Nanobody design against a RelE/StbE family toxin

The target is a RelE/StbE family addiction module toxin from Leptotrichia wadei, possibly a single domain of it.

Target sequence: MKYKVIIREKAEKQLNKLDNSIKLKIMRYIKQNLNETDNPKKFGKALRYNLKGFWRYQVENYRIIAKIEESELFILVVQINKRDKIYI

Starting nanobody, numbered sequentially rather than by an antibody scheme: QVQLQESGGGLVQAGGSLRLSCAASGTIDIFKIMGWYRQAPGKEREFVATIRYGGSTDYADSVKGRFTISRDNAKNTVYLQMNSLKPEDTAVYYCAVKDYFEDSFDYWGQGTQVTVSS

A model of the two together, with the target as the first chain:
Amino acid sequence: MKYKVIIREKAEKQLNKLDNSIKLKIMRYIKQNLNETDNPKKFGKALRYNLKGFWRYQVENYRIIAKIEESELFILVVQINKRDKIYI
Amino acid sequence: QVQLQESGGGLVQAGGSLRLSCAASGTIDIFKIMGWYRQAPGKEREFVATIRYGGSTDYADSVKGRFTISRDNAKNTVYLQMNSLKPEDTAVYYCAVKDYFEDSFDYWGQGTQVTVSS
Repeated sequence: MKYKVIIREKAEKQLNKLDNSIKLKIMRYIKQNLNETDNPKKFGKALRYNLKGFWRYQVENYRIIAKIEESELFILVVQINKRDKIYI
Repeated sequence: QVQLQESGGGLVQAGGSLRLSCAASGTIDIFKIMGWYRQAPGKEREFVATIRYGGSTDYADSVKGRFTISRDNAKNTVYLQMNSLKPEDTAVYYCAVKDYFEDSFDYWGQGTQVTVSS
């Protein structure tokens, strides 16, 4: 069974603001590792507390925050942001 | 392998509105960007608008505030709502698709004529 990646509009806008080089690296990561995978958890880590039920993936200094919908077989990317909160 | 069919063009008076549709056959996923271009007689084809799978958009300055691009992912269709039309908007309007990782659009529709009379 293969998962499809869906990027919600808010996350897509976050991605679109990034420099082209990192933007393309994040999209290549999604294409190579997440889209059409049968194991969406393989490269991710489950989040806790206020983000329980979500997963994170890392590309350089950025995090991809996603929800895995097992019954619908999709990975919903909800945020793409820099992992260093001081830099916000 | 992606085929595009535009519809909804026609003749309209200045100040009027039209809604163009672009139905795509084949798979349009998050790695494809859809857009609209136009070409007036004797002019180069020019950018109008693009939309990404998740809904984020970009517009040419000449159409901002008047045109709205949207998509229905379930119907594999992109729309261009054109309001406050001017004679200068007269052109053949083309739907196009590009790969996210490429700089140029790879697939084009046959175009639909929009004519705005004064």

All structures and binding changes here come from a computational model of the interface, and none is measured.

The first trial mutates Gly54 to Ala in CDR2 of the starting binder, where the glycine backbone hydrogen bonds to Glu12 on a target helix. Per the model, the mutation probably boosts affinity for the target. Alanine keeps that bond and also packs against target Ile7 and Glu12. Elsewhere, binder Ile30, Arg52 and Tyr53 gain packing on target Met27, Asn16 and Ile7, respectively. The methyl group seems to fill a small gap between the target's strand and helix. This variant becomes the reference, the best design so far, on which further mutations are made.

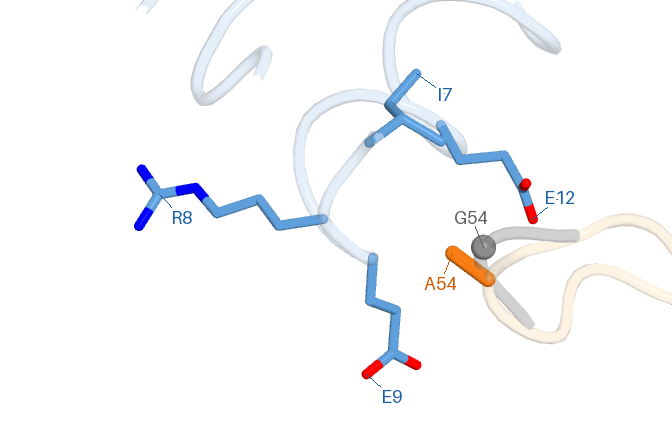
Gly54 to Ala, with the old side chain in gray, the new one in orange and target Ile7, Arg8, Glu9 and Glu12 in blue. Here and below, any dashes link polar atoms that lie close in one sampled model; the description keeps to bonds found in a majority of the models.

Trial 2 changes Arg52 to Gly in CDR2. The arginine lies against target Asn16 and hydrogen bonds to it. With this mutation, the binder likely ranks below the reference. Glycine only grazes target Glu12, and the contact with Asn16 is gone. Removing the side chain presumably leaves this part of the helix uncovered, and it may also loosen the loop.

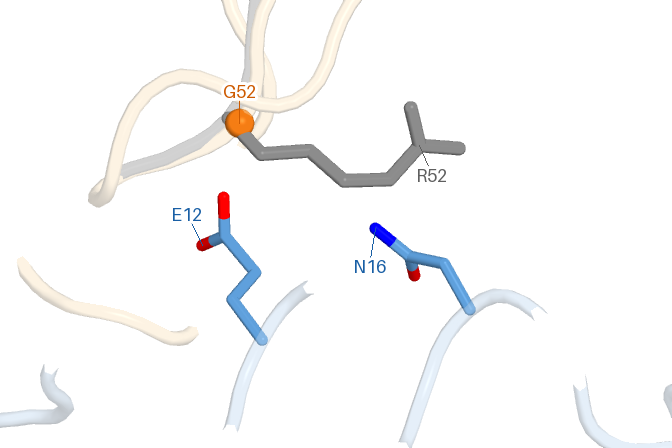
Arg52 to Gly, shown with target Glu12 and Asn16.

Trial 3 takes Asp103 to Pro, at a CDR3 position with no lasting target contact. This binder is predicted to bind far more weakly than the reference. Proline makes no stable contact either, but the binder sits differently on the target. Direct contacts do not explain the loss. Proline restricts the backbone and may distort the loop that presents binder Tyr100 and Phe101.

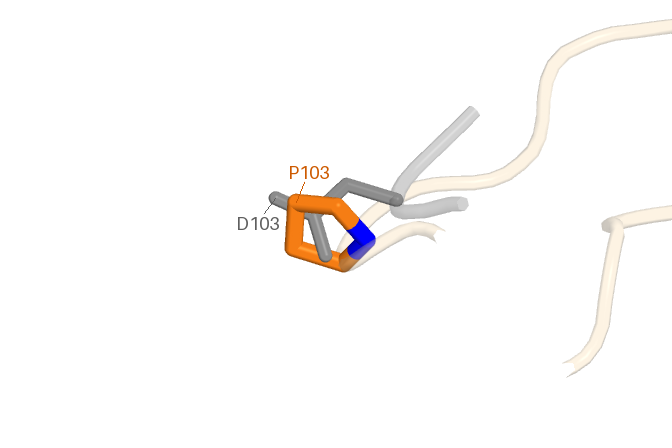
Asp103 to Pro, with no target residue near enough to draw.

Trial 4 mutates Phe101 to Tyr in CDR3. The phenylalanine rests on Met27, Arg28 and Lys31 of a target helix. Of the two designs, the better predicted binder is the reference, by a wide margin. The model cannot place the variant on the target with confidence, so its contacts are uncertain. Methionine and the hydrocarbon stems of arginine and lysine offer a nonpolar surface, which may suit a plain ring better than one with a polar hydroxyl.

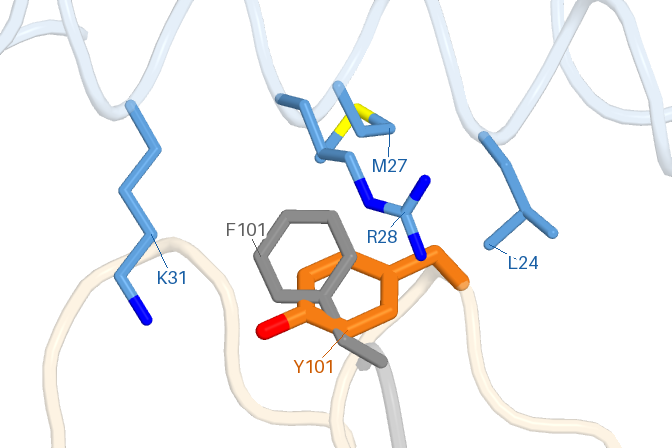
Phe101 to Tyr, shown with target Leu24, Met27, Arg28 and Lys31.

Trial 5 changes Gly55 to Asp in CDR2, where the backbone hydrogen bonds to target Glu12. The model suggests that this lowers affinity sharply. Aspartate finds no steady partner, and the interface rearranges. Binder Tyr53 loses its backbone bond to Glu12, instead packing on target Glu12 and Leu15 and hydrogen bonding to Asn16. Binder Ile30 leaves target Met27, and binder Arg52 stops packing on Asn16. A carboxylate beside Glu12 is probably repelled, and the turn may need glycine's backbone freedom.

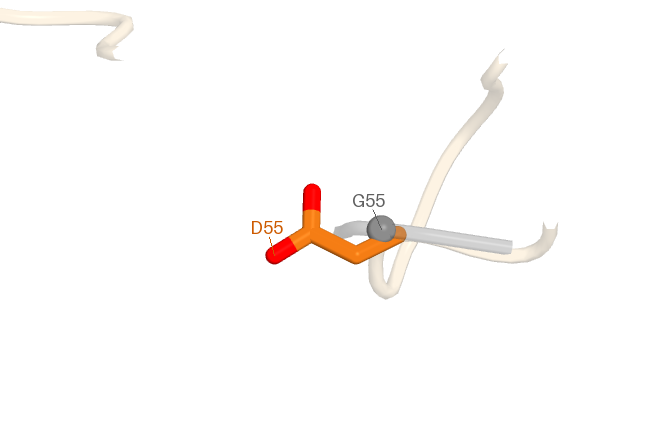
Gly55 to Asp, with the earlier binder laid onto the new pose and no target residue close enough to draw.

Trial 6 takes Ser56 to Met in CDR2. The serine hydrogen bonds to target Glu12 and Asn16, packs on Glu12, and also bonds to it through the backbone. With methionine, the binder likely ranks alongside the reference. The backbone bond survives, while the side-chain bonds give way to packing on Glu12 and Asn16. The two kinds of contact appear to be worth about the same here. The reference keeps Ser56.

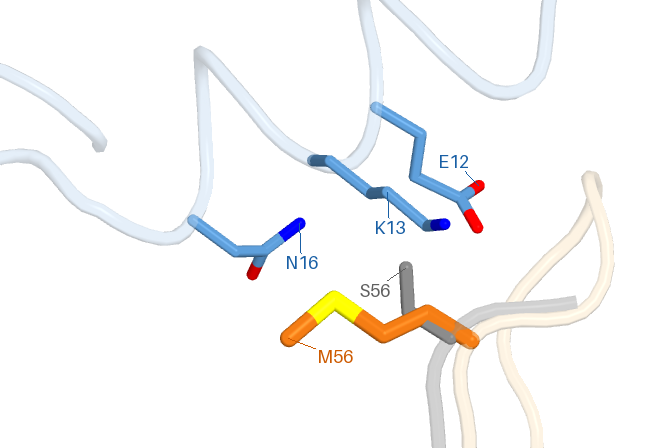
Ser56 to Met, shown with target Glu12, Lys13 and Asn16.

Trial 7 mutates Ala54 to Ser. The alanine sits against target Ile7 and Glu12, with its backbone bonded to Glu12. This variant is expected to bind much more weakly than the reference, and no reliable bound structure emerges. Serine adds only a hydroxyl, but that group may be cramped or hard to satisfy beside Ile7. Taken with the glycine result, this points to a site that favors a small nonpolar side chain.

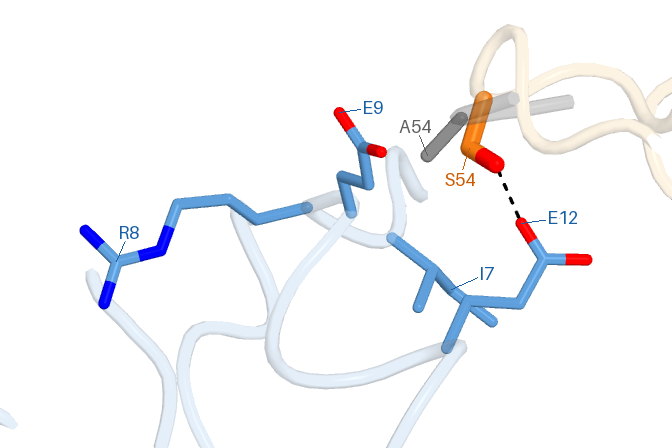
Ala54 to Ser, shown with target Ile7, Arg8, Glu9 and Glu12.

Trial 8 combines Asp29 to Asn in CDR1 with Arg52 to Gly. Asp29 has no stable target contact, while Arg52 packs on and hydrogen bonds to target Asn16. Between this variant and the reference, the model strongly favors the reference. Asn29 forms no lasting contact, Gly52 just brushes target Glu12, and binder Tyr53 loses its packing on target Ile7. Gly52 is unfavorable alone and probably accounts for part of the drop, but the contacts do not clearly show why the pair fares worse still.

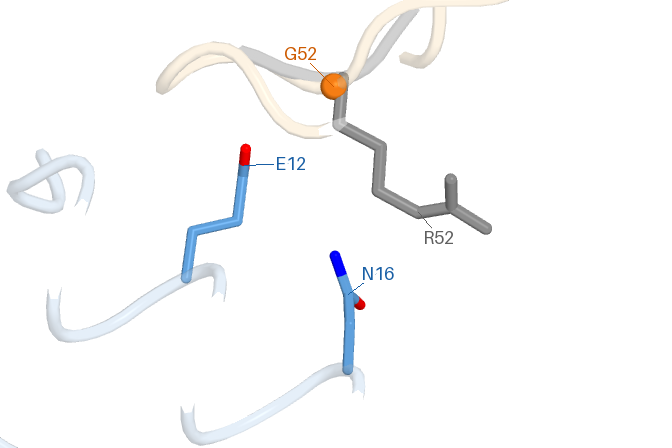
The Arg52 to Gly mutation of this pair, shown with target Glu12 and Asn16.

Trial 9 changes Phe101 to Gln, replacing the ring that lies on target Met27, Arg28 and Lys31. Per the model, affinity probably falls steeply. Glutamine makes only glancing contact with target Leu24 and Arg28. Binder Tyr100 gains a hydrogen bond to the backbone of Arg28 but no longer packs on target Lys23. A flexible polar chain seems a poor substitute for a flat nonpolar face. As with tyrosine, added polarity at position 101 appears unwelcome.

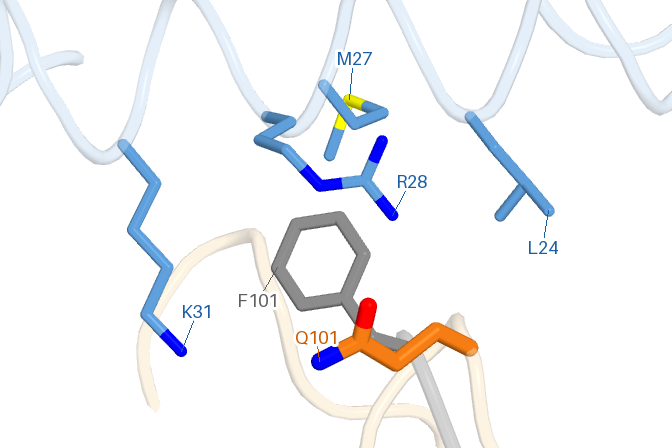
Phe101 to Gln, shown with target Leu24, Met27, Arg28 and Lys31.

Trial 10 takes Phe31 to His in CDR1. The phenylalanine nestles against the target's Met27, Ile30 and Lys31 on the helix, and its Asn35 in a loop. With histidine, the binder likely ranks far below the reference. Its placement on the target is too uncertain to read contacts from. The smaller, more polar ring probably makes a poorer partner for this largely hydrophobic patch.

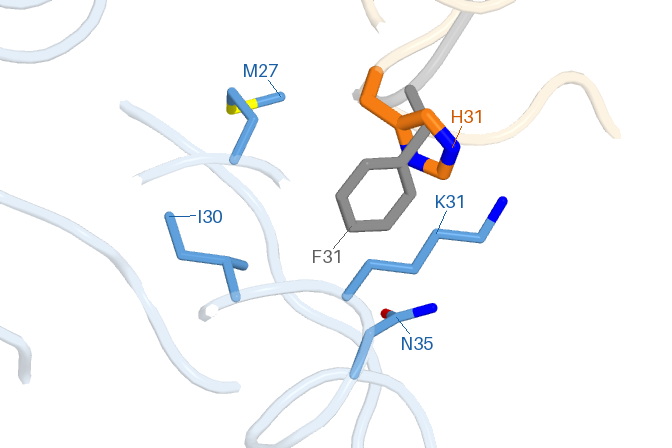
Phe31 to His, with the variant laid onto the earlier design's pose beside target Met27, Ile30, Lys31 and Asn35.

Trial 11 mutates Tyr100 to Ile in CDR3. The tyrosine spreads over target Lys23, Leu24 and Met27. This binder is computed to bind far more weakly than the reference. Isoleucine keeps no steady hold on the target, and binder Arg52 loses its packing on target Asn16. Hydrophobicity alone does not seem to be enough, since a short, branched side chain probably lacks the reach and shape of the tyrosine ring.

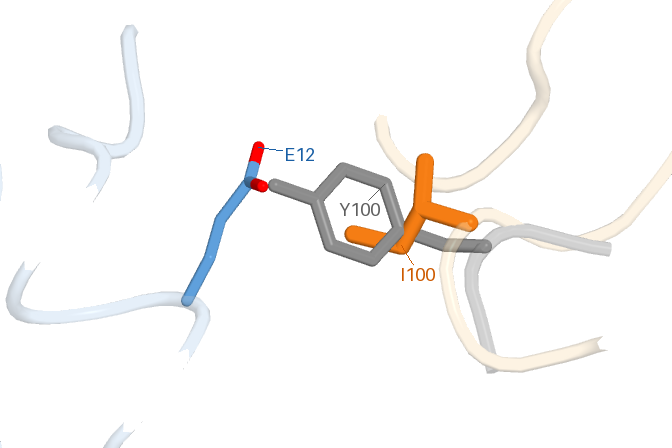
Tyr100 to Ile, with the earlier binder laid onto the new pose and target Glu12 drawn.

Trial 12 pairs Phe31 to Tyr with Tyr100 to Trp. The original rings both touch target Met27, with Phe31 also on the target's Ile30, Lys31 and Asn35, and Tyr100 on its Lys23 and Leu24. Of the two designs, the reference is by far the better predicted binder. The variant has no well-defined binding position. Enlarging both rings may crowd the area around Met27, and the hydroxyl at position 31 may suit a nonpolar patch poorly, but the effects of the two mutations cannot be separated.

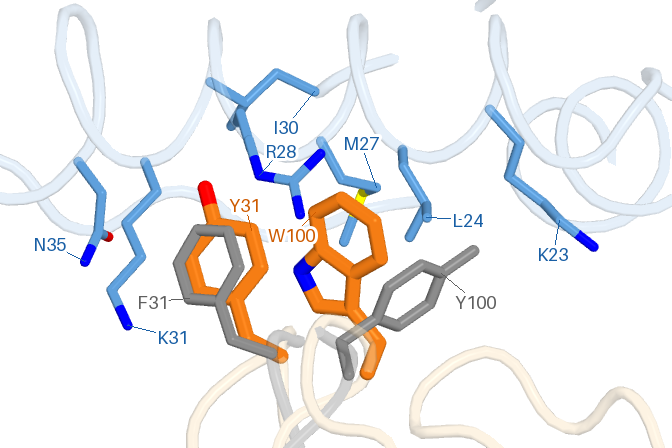
Phe31 to Tyr and Tyr100 to Trp, with the variant laid onto the earlier design's pose beside target Lys23, Leu24, Met27, Arg28, Ile30, Lys31 and Asn35.

Trial 13 changes the binder's Ile30 to Pro in CDR1. The isoleucine bridges Val5, Ile6 and Ile7 on the target's strand and Met27 on its helix. In the model, this probably lowers affinity a great deal, and the predicted complex is unreliable. Proline likely cannot span the same hydrophobic surface, and its rigid backbone may also misplace the neighboring Phe31.

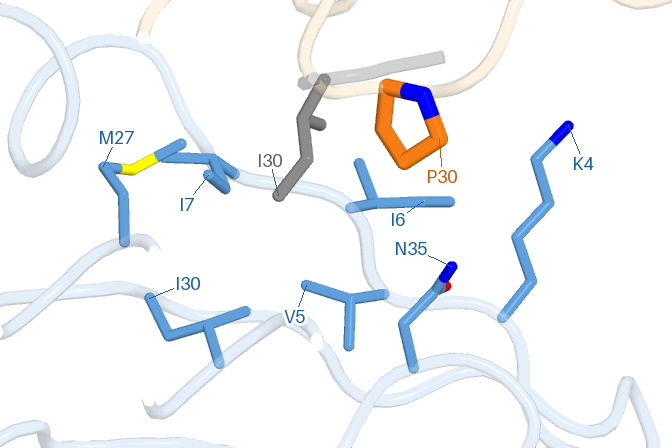
Binder Ile30 to Pro, shown with target Lys4, Val5, Ile6, Ile7, Met27, Ile30 and Asn35.

Trial 14 takes Ser104 to Arg, at a CDR3 position with no lasting target contact. With arginine, the binder likely ranks above the reference. The new side chain makes no stable contact either, so the interface does not explain the gain. An indirect effect on the shape of CDR3, which has several acidic residues nearby, is possible. This variant, carrying Ala54 and Arg104, becomes the reference.

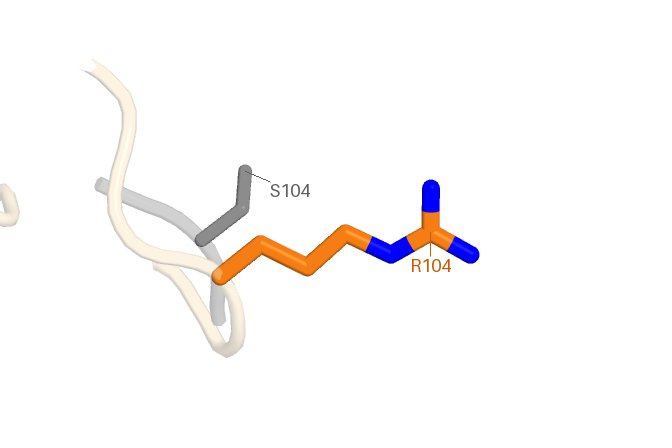
Ser104 to Arg, with no target residue near enough to draw.

Trial 15 combines Arg52 to Leu with Thr57 to Ala, both in CDR2. In the current reference, Arg52 packs on target Glu12 and Asn16, hydrogen bonds to Asn16, and lies near the like-charged target Lys23. Thr57 has no steady target contact. This binder is predicted to bind more strongly than the reference. Leucine gives up the hydrogen bond but keeps the packing on both residues, while Ala57 stays out of contact. Unlike glycine, leucine still covers the helix, and it may help by removing repulsion from Lys23. Neither mutation is tested alone, so the gain belongs to the pair. Both are carried into the new reference.

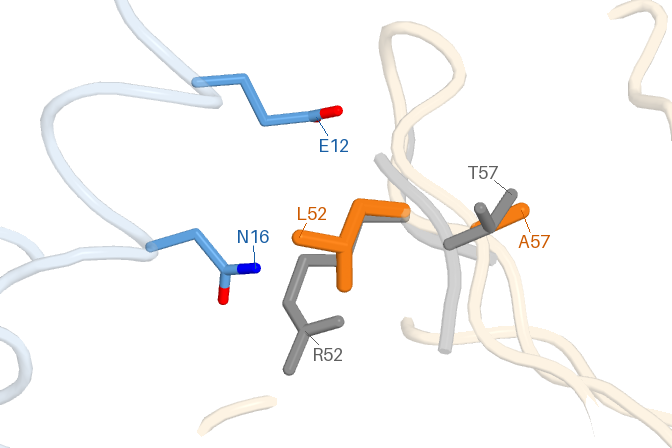
Arg52 to Leu and Thr57 to Ala, shown with target Glu12 and Asn16.

Trial 16 mutates Asp29 to Asn by itself, at a CDR1 position without a stable target contact. Of the variant and the reference, neither is the better predicted binder. Asparagine also stays clear of the interface, so the charge here seems to matter little in this background. The reference keeps Asp29.

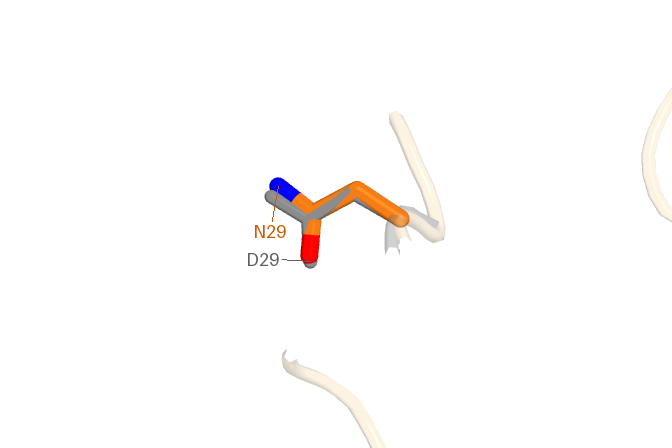
Asp29 to Asn, with no target residue close enough to draw.

The best design overall is the one from trial 15, carrying Arg52 to Leu, Gly54 to Ala, Thr57 to Ala and Ser104 to Arg. It is predicted to bind far better than the starting nanobody, and its interface is modelled with confidence.

Final sequence: QVQLQESGGGLVQAGGSLRLSCAASGTIDIFKIMGWYRQAPGKEREFVATILYAGSADYADSVKGRFTISRDNAKNTVYLQMNSLKPEDTAVYYCAVKDYFEDRFDYWGQGTQVTVSS

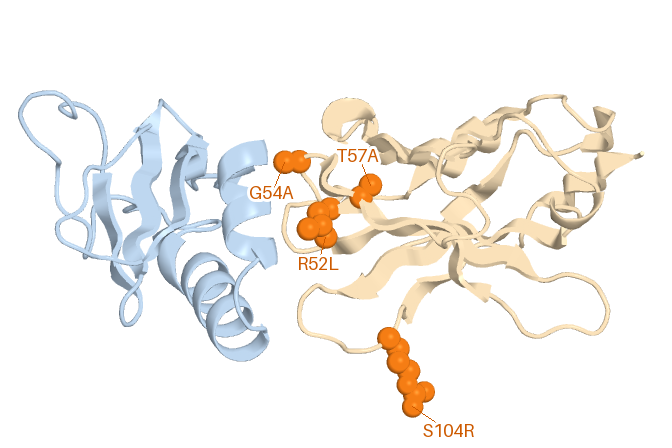
The whole final complex, with the target in pale blue, the binder in pale orange and the side chains that differ from the start as orange spheres.

Against this target, the predictions favor a close-fitting hydrophobic cluster around its Met27. Binder Ile30 links that residue to the strand from Val5 to Ile7, while binder Phe31, Tyr100 and Phe101 cover the helix from Lys23 to Lys31. The preferred side chains are a branched aliphatic one at position 30, plain phenyl rings at 31 and 101, and tyrosine at 100. Every variant tried in this cluster has much weaker predicted binding, even those that stay aromatic.

The other anchor is target Glu12, which takes backbone hydrogen bonds from binder Tyr53, Ala54, Gly55 and Ser56, with Tyr53 also packing on target Ile6 and Ile7. The predictions favor a small nonpolar side chain at position 54, glycine at 55, and either serine or methionine at 56. Position 52 appears to need enough bulk to cover target Asn16, and uncharged leucine serves well there in combination with Ala57. Arg104 is favored without an evident contact. The model argues against polar substitutions at 31, 54 and 101, aspartate at 55, glycine at 52, isoleucine at 100, and proline at 30 or 103.